Sequence changes in a 67-residue minibinder against a bacterial Knr4/Smi1-like domain-containing protein

The target is a Knr4/Smi1-like domain-containing protein from bacteria: MSVNIEKIIQLQKRLNVIFPQLYFDFLCEIEDGDVFEVEGSGICIYSCSDLEERNQTYQINEFEPNYFLIGQDGDLGYFVKTDSPDDNSIFSNDLGALGSLEMKKEANDIFDFAKGILLIDR
The starting design, which serves as the first template, is a minibinder: SRELRRIRRKYRRYARQLEERFYEKLREAAEAGEATEAVVEAIARKFLKQLRQEEEYFLSQVEEALQ

The two are predicted to dock like this:
Amino acid sequence: MSVNIEKIIQLQKRLNVIFPQLYFDFLCEIEDGDVFEVEGSGICIYSCSDLEERNQTYQINEFEPNYFLIGQDGDLGYFVKTDSPDDNSIFSNDLGALGSLEMKKEANDIFDFAKGILLIDR
Amino acid sequence: SRELRRIRRKYRRYARQLEERFYEKLREAAEAGEATEAVVEAIARKFLKQLRQEEEYFLSQVEEALQ
Repeated sequence: MSVNIEKIIQLQKRLNVIFPQLYFDFLCEIEDGDVFEVEGSGICIYSCSDLEERNQTYQINEFEPNYFLIGQDGDLGYFVKTDSPDDNSIFSNDLGALGSLEMKKEANDIFDFAKGILLIDR
Repeated sequence: SRELRRIRRKYRRYARQLEERFYEKLREAAEAGEATEAVVEAIARKFLKQLRQEEEYFLSQVEEALQ
């Protein structure tokens, strides 16, 4: 079942973040309570229920305060910006080197990212 | 309990991915002819640090669930 939109709104208020609109929309469409696994890759995209603890586990607020962790593939993390709500871009960075390396842009938005990951020729 | 099983399943998933990446990085270094002792140690230290972060999360979740 998709997550209640009010849950996402309350999460944003509690964490004092504004998600890019397309990422907000994606959270509304996936099943809450486990990860969204992209077939053919190791990438796990978190559901709403896991977002707070995943960001706490890797101390994102401390090392990358303008970004929010939305998924991972082992030691590679995937992020959205929280200081530019009009920017739907998806970024990646090494979770073991946060604060030391620049973010790499991976996609224009989460839907492109998730669709490209589901494609075999990607 | 159902909650404890869910916590364990998530931890196992993340830990397994970290281990797979660790072996992948070692393999890549060997294939590139760059698997010096210093490089292997750096790869191992990064893996163990990240695994410890996941373990600390797992233990904190187990403690919370038992309260």
Every structure and every binding effect described here was computed, and none has been measured.

The first candidate carries three replacements, R13H and K25L on the binder's helix 1 and K49Q on helix 2. In the template, Arg13 forms a salt bridge with target Asp34 and lies against Val35, Lys25 pairs with target Asp75, and Lys49 only grazes Gly96. The candidate is a far poorer predicted binder, and the template is kept. Its pose is too uncertain for new contacts to be read. Two of the three changes remove or weaken a positive charge that faces a target acid, which may contribute, but the three effects cannot be separated.

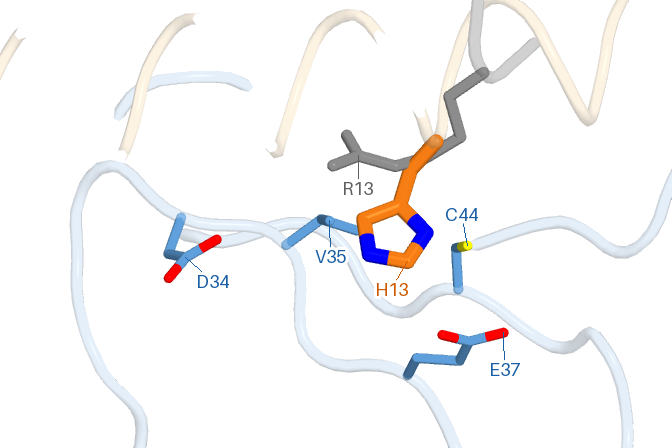
Close-up of R13H with target residues Asp34, Val35, Glu37 and Cys44; the old side chain is gray, the new one orange and the target blue. Dashes in these pictures mark polar contacts in a single prediction; the text goes by what most predictions agree on, which may be fewer bonds.

The next candidate combines Y14P and R21W, both on helix 1. Tyr14 rests on target Tyr46, Arg54 and Gln72, while Arg21 makes only slight contact with Asp73, Gly74 and Asp75. The modelled interaction gets much weaker, and the template does not change. No reliable interface is predicted. Proline tends to break helices, so Y14P probably disturbs the helix that carries many of the contacts, though R21W may also play a part.

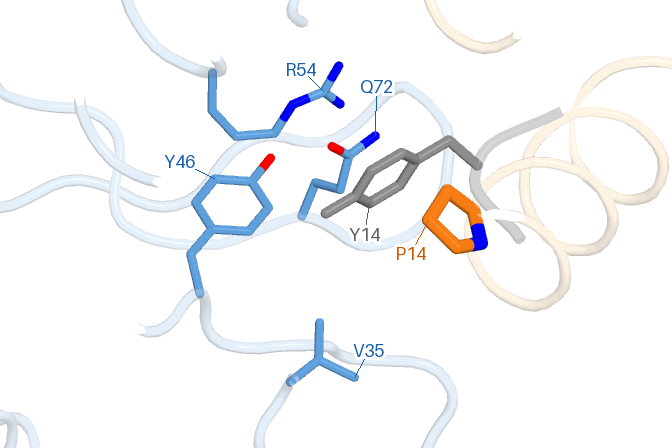
Close-up of Y14P with target residues Val35, Tyr46, Arg54 and Gln72.

R6S, Q17M and Q50Y come together in the following candidate. Arg6 hydrogen-bonds to the backbone of target Gly33 and pairs with Asp50; Gln17 hydrogen-bonds to the backbone of Gly42 and Gly74; Gln50, on helix 2, hydrogen-bonds to Tyr58 and lies against Tyr58 and Asp75. This set is expected to reduce affinity, so the template stands. The new side chains have no dependable placement. Serine cannot replace arginine's charge, nor methionine glutamine's hydrogen bonds, which may outweigh anything Tyr50 offers.

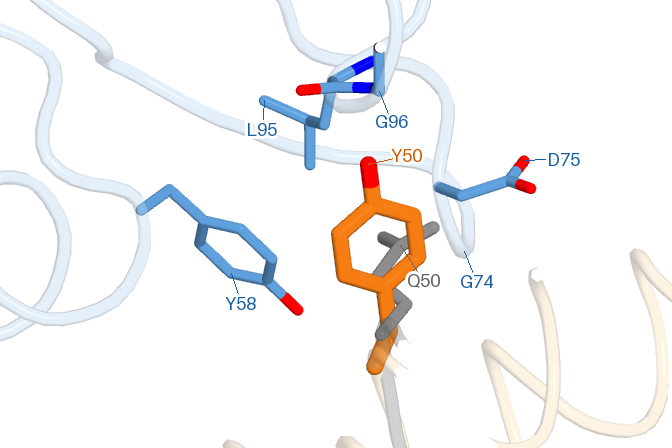
Close-up of Q50Y with target residues Tyr58, Gly74, Asp75, Leu95 and Gly96.

Another candidate bears K25Q on helix 1 with Q53E and E54Q on helix 2. Lys25 pairs with target Asp75, Gln53 lies against Tyr58, and Glu54 forms a salt bridge with Arg54 and a hydrogen bond with Tyr58. The result is a much poorer predicted binder, and the template is retained. The pose cannot be trusted in detail. K25Q and E54Q each give up a charge that faces its opposite on the target, a likely but unisolated cause.

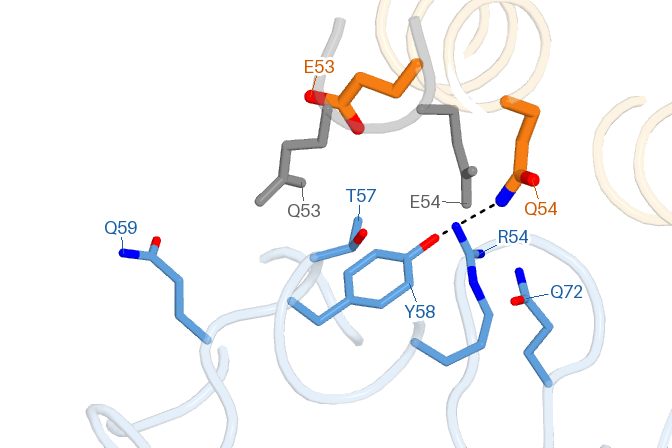
Close-up of E54Q and Q53E with target residues Arg54, Thr57, Tyr58, Gln59 and Gln72.

K10V and K46Q are paired next. Lys10 on helix 1 lies against target Asp50 and forms a salt bridge with it; Lys46 on helix 2 pairs with both Asp75 and Asp94. Predicted affinity is essentially unchanged, and the template remains in place. Val10 makes no lasting contact, whereas Gln46 hydrogen-bonds to Asp94 and touches Gly96. Arg9 loses its salt bridge with Asp34, but Lys25 gains one with Asp94. These shifts may roughly offset one another.

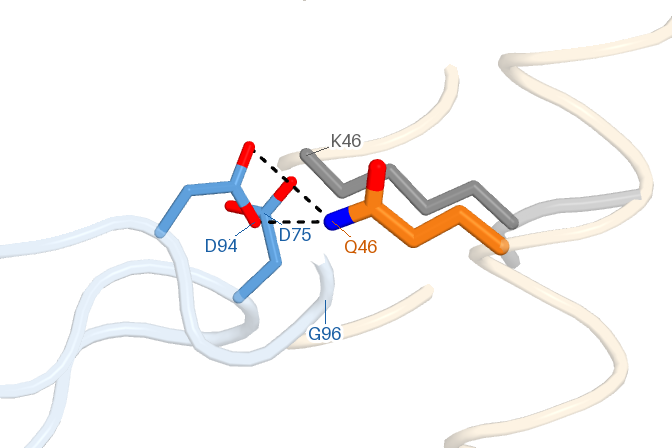
Close-up of K46Q with target residues Asp75, Asp94 and Gly96.

A single replacement, Q17Y, tests the helix 1 position whose side chain hydrogen-bonds to the backbone of target Gly42 and Gly74. The candidate is expected to bind far less well, and the template is unaltered. No pose is predicted with confidence. Tyrosine is bulkier than glutamine and lacks its amide, so it probably fits poorly among these loop glycines.

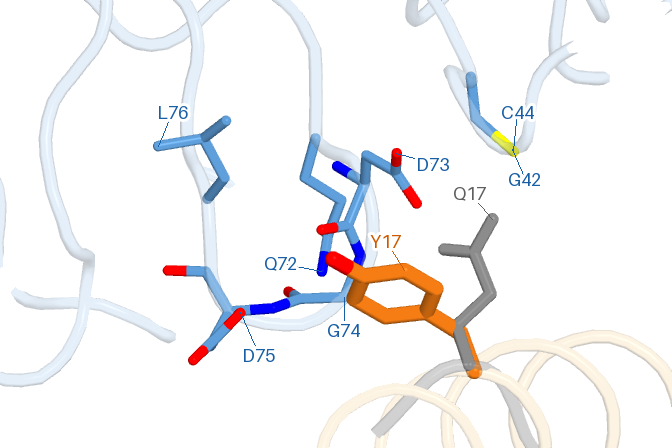
Close-up of Q17Y, laid onto the earlier design's pose, with target residues Gly42, Cys44, Gln72, Asp73, Gly74, Asp75 and Leu76.

Y14E returns to the tyrosine that lies over target Tyr46, Arg54 and Gln72, this time with no other change. The modelled interaction weakens sharply, and the template holds. The interface is again unresolved. Glutamate could in principle attract Arg54, but it gives up the aromatic ring and brings a negative charge to a target surface rich in acids, which may explain the loss.

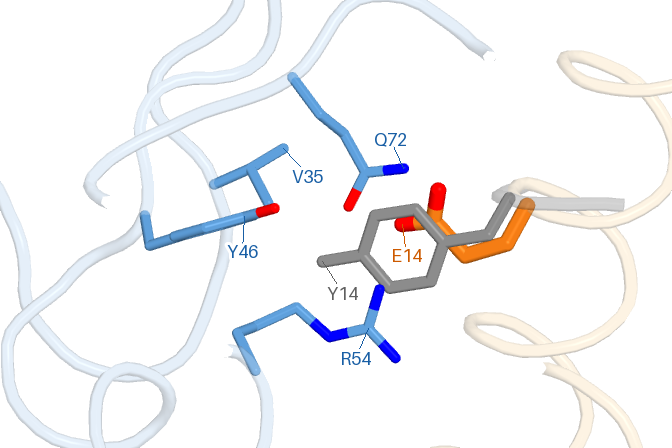
Close-up of Y14E, laid onto the earlier design's pose, with target residues Val35, Tyr46, Arg54 and Gln72.

L18D alters a helix 1 leucine that covers target Gly74 and Asp75. On its own, it makes a poorer predicted binder, and the template carries on. The new contacts cannot be read confidently. The replacement puts an acid where the template's greasy side chain meets target Asp75, so repulsion between like charges is a plausible reason.

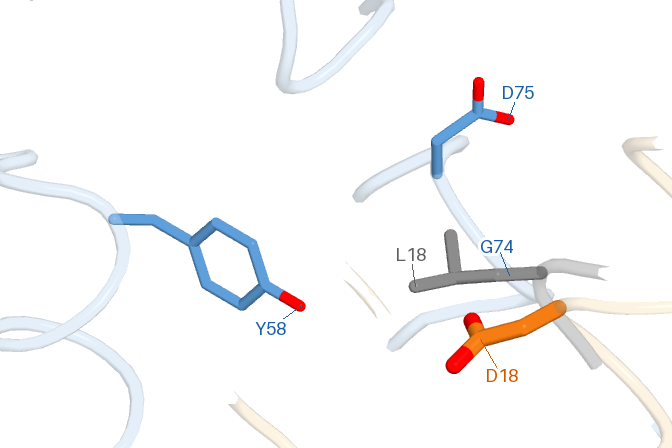
Close-up of L18D with target residues Tyr58, Gly74 and Asp75.

E20R reverses the charge of a helix 1 residue that has no steady contact with the target. This candidate is a better predicted binder and becomes the new template. Arg20 now forms a salt bridge with target Asp73. Nearby, Arg21 settles against Asp75 and Leu76, and Gln17 adds a hydrogen bond to the backbone of Gln72, although Arg6 loses its salt bridge with Asp50. Swapping an acid for a base beside an acidic target residue is the likely source of the gain.

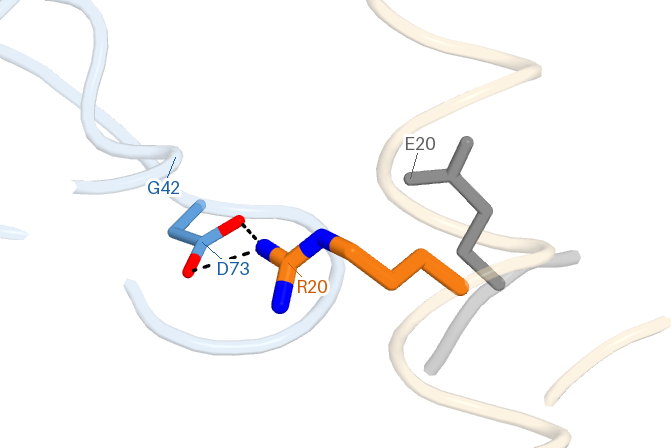
Close-up of E20R with target residues Gly42 and Asp73.

L18E is tried on the updated template, in which Leu18 lies against target Gly74. The change is expected to reduce affinity, and the template with Arg20 is kept. Here the pose is readable: Glu18 still touches Gly74 and gains hydrogen bonds to Tyr58 and Gln72. The added contacts therefore do not explain the loss, though a new negative charge close to Asp73 and Asp75 may cost more than they return.

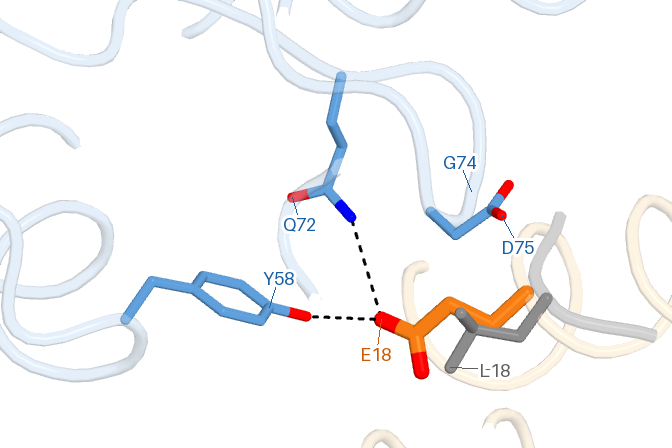
Close-up of L18E with target residues Tyr58, Gln72, Gly74 and Asp75.

Y14I and Q50F are introduced together. Tyr14 lies over target Tyr46, Arg54 and Gln72; Gln50 hydrogen-bonds to Tyr58 and to the backbone of Gly74, and lies against Tyr58 and Asp75. The pair is a far better predicted binder and supplies the next template. Ile14 keeps only Gln72, while Phe50 covers Tyr58, Asp75, Leu95 and Gly96. Some polar contacts disappear, including the Arg13 salt bridge with Asp34. The broader nonpolar contact of Phe50 is the likelier contributor, but neither replacement was tested alone.

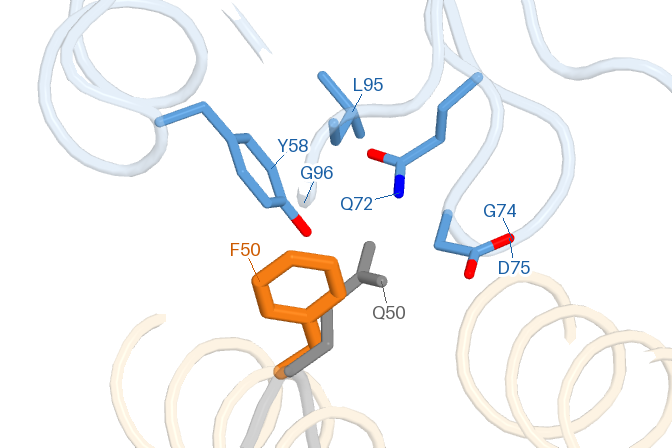
Close-up of Q50F with target residues Tyr58, Gln72, Gly74, Asp75, Leu95 and Gly96.

R13T replaces a helix 1 arginine that, in the current template, forms a salt bridge with target Glu37 and lies against Glu37 and Cys44. The candidate is a poorer predicted binder, and the template is not replaced. Thr13 retains contact with Cys44 only. Threonine is shorter and uncharged, so losing the pairing with Glu37 probably matters more than the small gains made by Gln17 and Arg21.

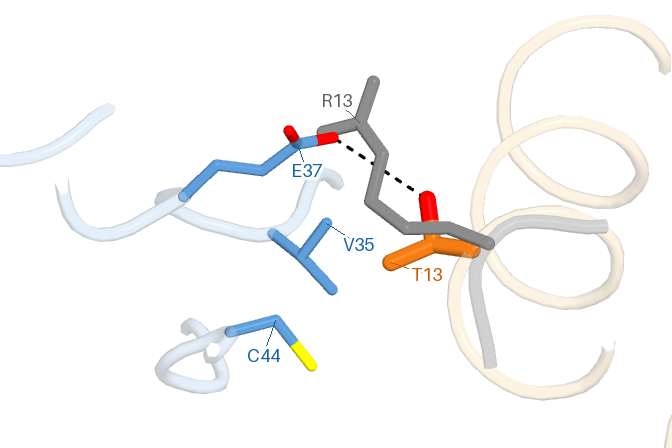
Close-up of R13T with target residues Val35, Glu37 and Cys44.

F22R changes a helix 1 phenylalanine that has no steady target contact. The modelled interaction gets weaker, and the template persists. Arg22 does not reach the target either. Elsewhere, Arg13 pairs with Asp34, but Lys10 loses its contacts with Asp34 and Val35, and Lys25 loses its salt bridge with Asp75. These mixed shifts do not settle the cause; replacing a large nonpolar residue with a charged one may disturb the binder itself.

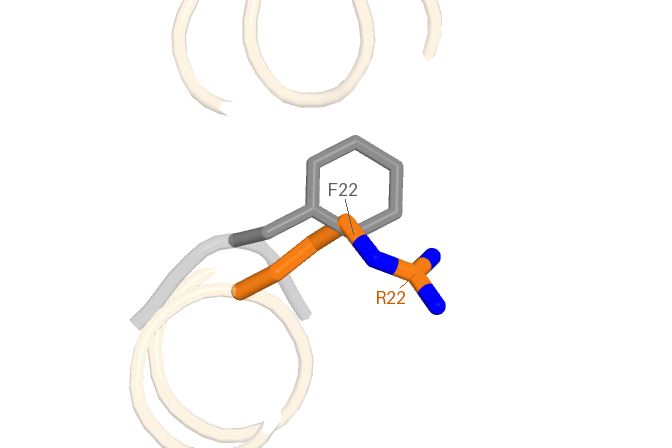
Close-up of F22R, where no target residue is close enough to be drawn.

A44L enlarges a helix 2 side chain that also lies away from the target. Predicted affinity barely moves, and the template stays. Leu44 makes no steady target contact, which is consistent with so small an effect.

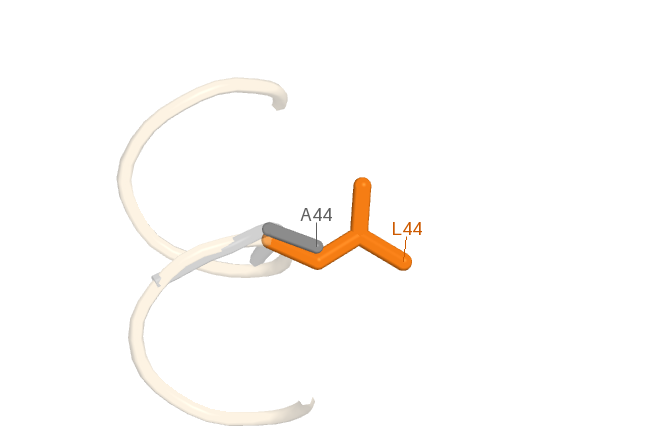
Close-up of A44L, where no target residue is close enough to be drawn.

R9W, L18E and Y57H form the next set. Arg9 pairs with target Asp34, Leu18 lies against Gly74 and Asp75, and Tyr57 on helix 2 hydrogen-bonds to Asp50 while resting on Asp50 and Glu53. The candidate is a much poorer predicted binder, leaving the template as it was. Its interface is not predicted reliably. R9W removes a positive charge facing Asp34, and L18E is unfavorable by itself; the share due to Y57H remains unknown.

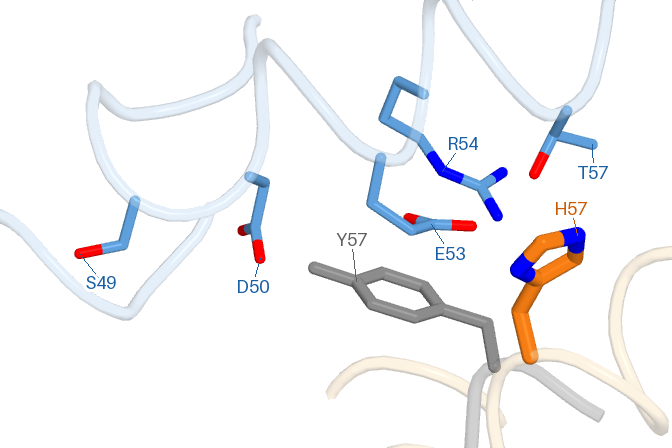
Close-up of Y57H with target residues Ser49, Asp50, Glu53, Arg54 and Thr57.

R6F, K10R and Q17K all fall on helix 1. Arg6 hydrogen-bonds to the backbone of target Gly33, as does Lys10, which also pairs with Asp50; Gln17 hydrogen-bonds to the backbone of Gly42 and Gly74. Together they are expected to reduce affinity, and the template endures. Phe6 touches Glu31, Gly33 and Asp34, and Arg10 keeps the Asp50 salt bridge. Lys17 pairs with Asp73 and hydrogen-bonds to the backbone of Ser41, but Arg20 loses its own Asp73 salt bridge. The new charge may thus largely duplicate an existing one.

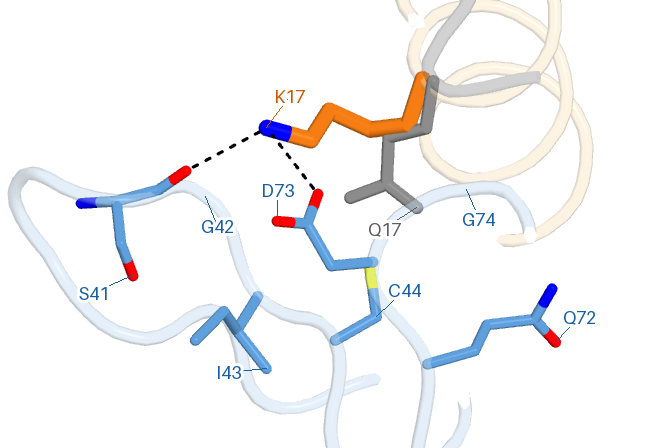
Close-up of Q17K with target residues Ser41, Gly42, Ile43, Cys44, Gln72, Asp73 and Gly74.

K10L, R12L and Y57S are combined in another candidate. Lys10 pairs with target Asp50 and hydrogen-bonds to the backbone of Gly33, Arg12 has no steady contact, and Tyr57 hydrogen-bonds to Asp50 and lies against Asp50 and Glu53. This is a better predicted binder, and it becomes the template. Leu10 now lies against Tyr46, Asp50 and Arg54; Leu12 remains out of contact; Ser57 hydrogen-bonds to Glu53 and Thr57. Arg6 also regains its salt bridge with Asp50, which may compensate for the lost lysine, but the three replacements cannot be ranked.

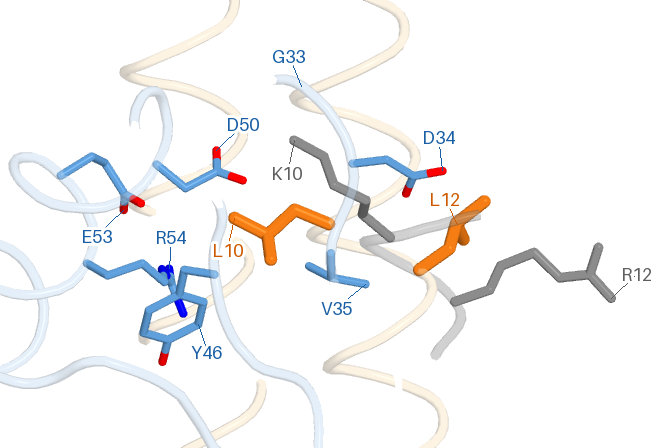
Close-up of K10L and R12L with target residues Gly33, Asp34, Val35, Tyr46, Asp50, Glu53 and Arg54.

That template is the best design overall, predicted to bind far better than the starting one. It carries K10L, R12L, Y14I, E20R, Q50F and Y57S: SRELRRIRRLYLRIARQLERRFYEKLREAAEAGEATEAVVEAIARKFLKFLRQEEESFLSQVEEALQ

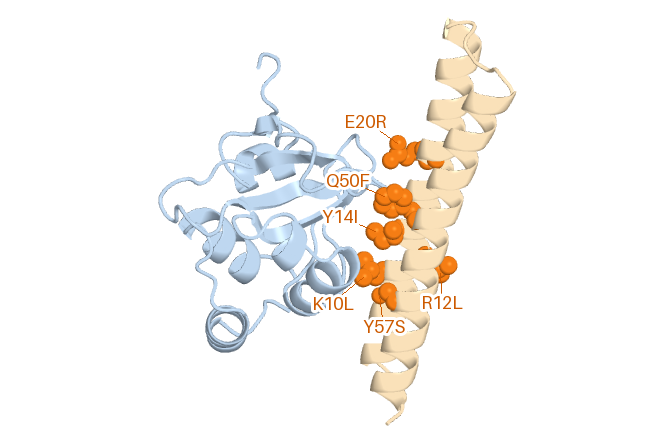
The whole final complex, with the target pale blue, the binder pale orange and the side chains that differ from the start shown as orange spheres.

Taken together, the predictions favor a binder that meets this target's many acids with bases. In the final model, Arg6 pairs with Asp50, Arg9 with Asp34, Arg20 with Asp73, Arg21 and Lys25 with Asp75, and Lys46 with Asp75 and Asp94. The clearest support is at position 20, where E20R helps alone. Arg13, which pairs with Glu37, is also best left as arginine, since R13T is unfavorable alone. Not every lysine is essential: K46Q with K10V is nearly neutral, and leucine at position 10 appears in a favorable set.

Position 17 favors glutamine, whose side chain reaches the backbone of the target's glycine-containing loops; tyrosine is much worse alone, and methionine and lysine appear only in unfavorable sets. Position 18 favors leucine, as both aspartate and glutamate weaken the prediction alone. Position 50 appears to suit a broad nonpolar ring, and position 14 tolerates isoleucine but not glutamate, though the gain from Y14I and Q50F is shared. On helix 2, Glu54 matches target Arg54 and is worth keeping, with the caution that its loss was tested only alongside other changes.

What to avoid, on these predictions, is new negative charge facing Asp73 and Asp75, proline within helix 1, and a charged residue in place of Phe22, even though Phe22 does not touch the target. Added contacts are no guarantee either: L18E gains hydrogen bonds and is still a poorer predicted binder.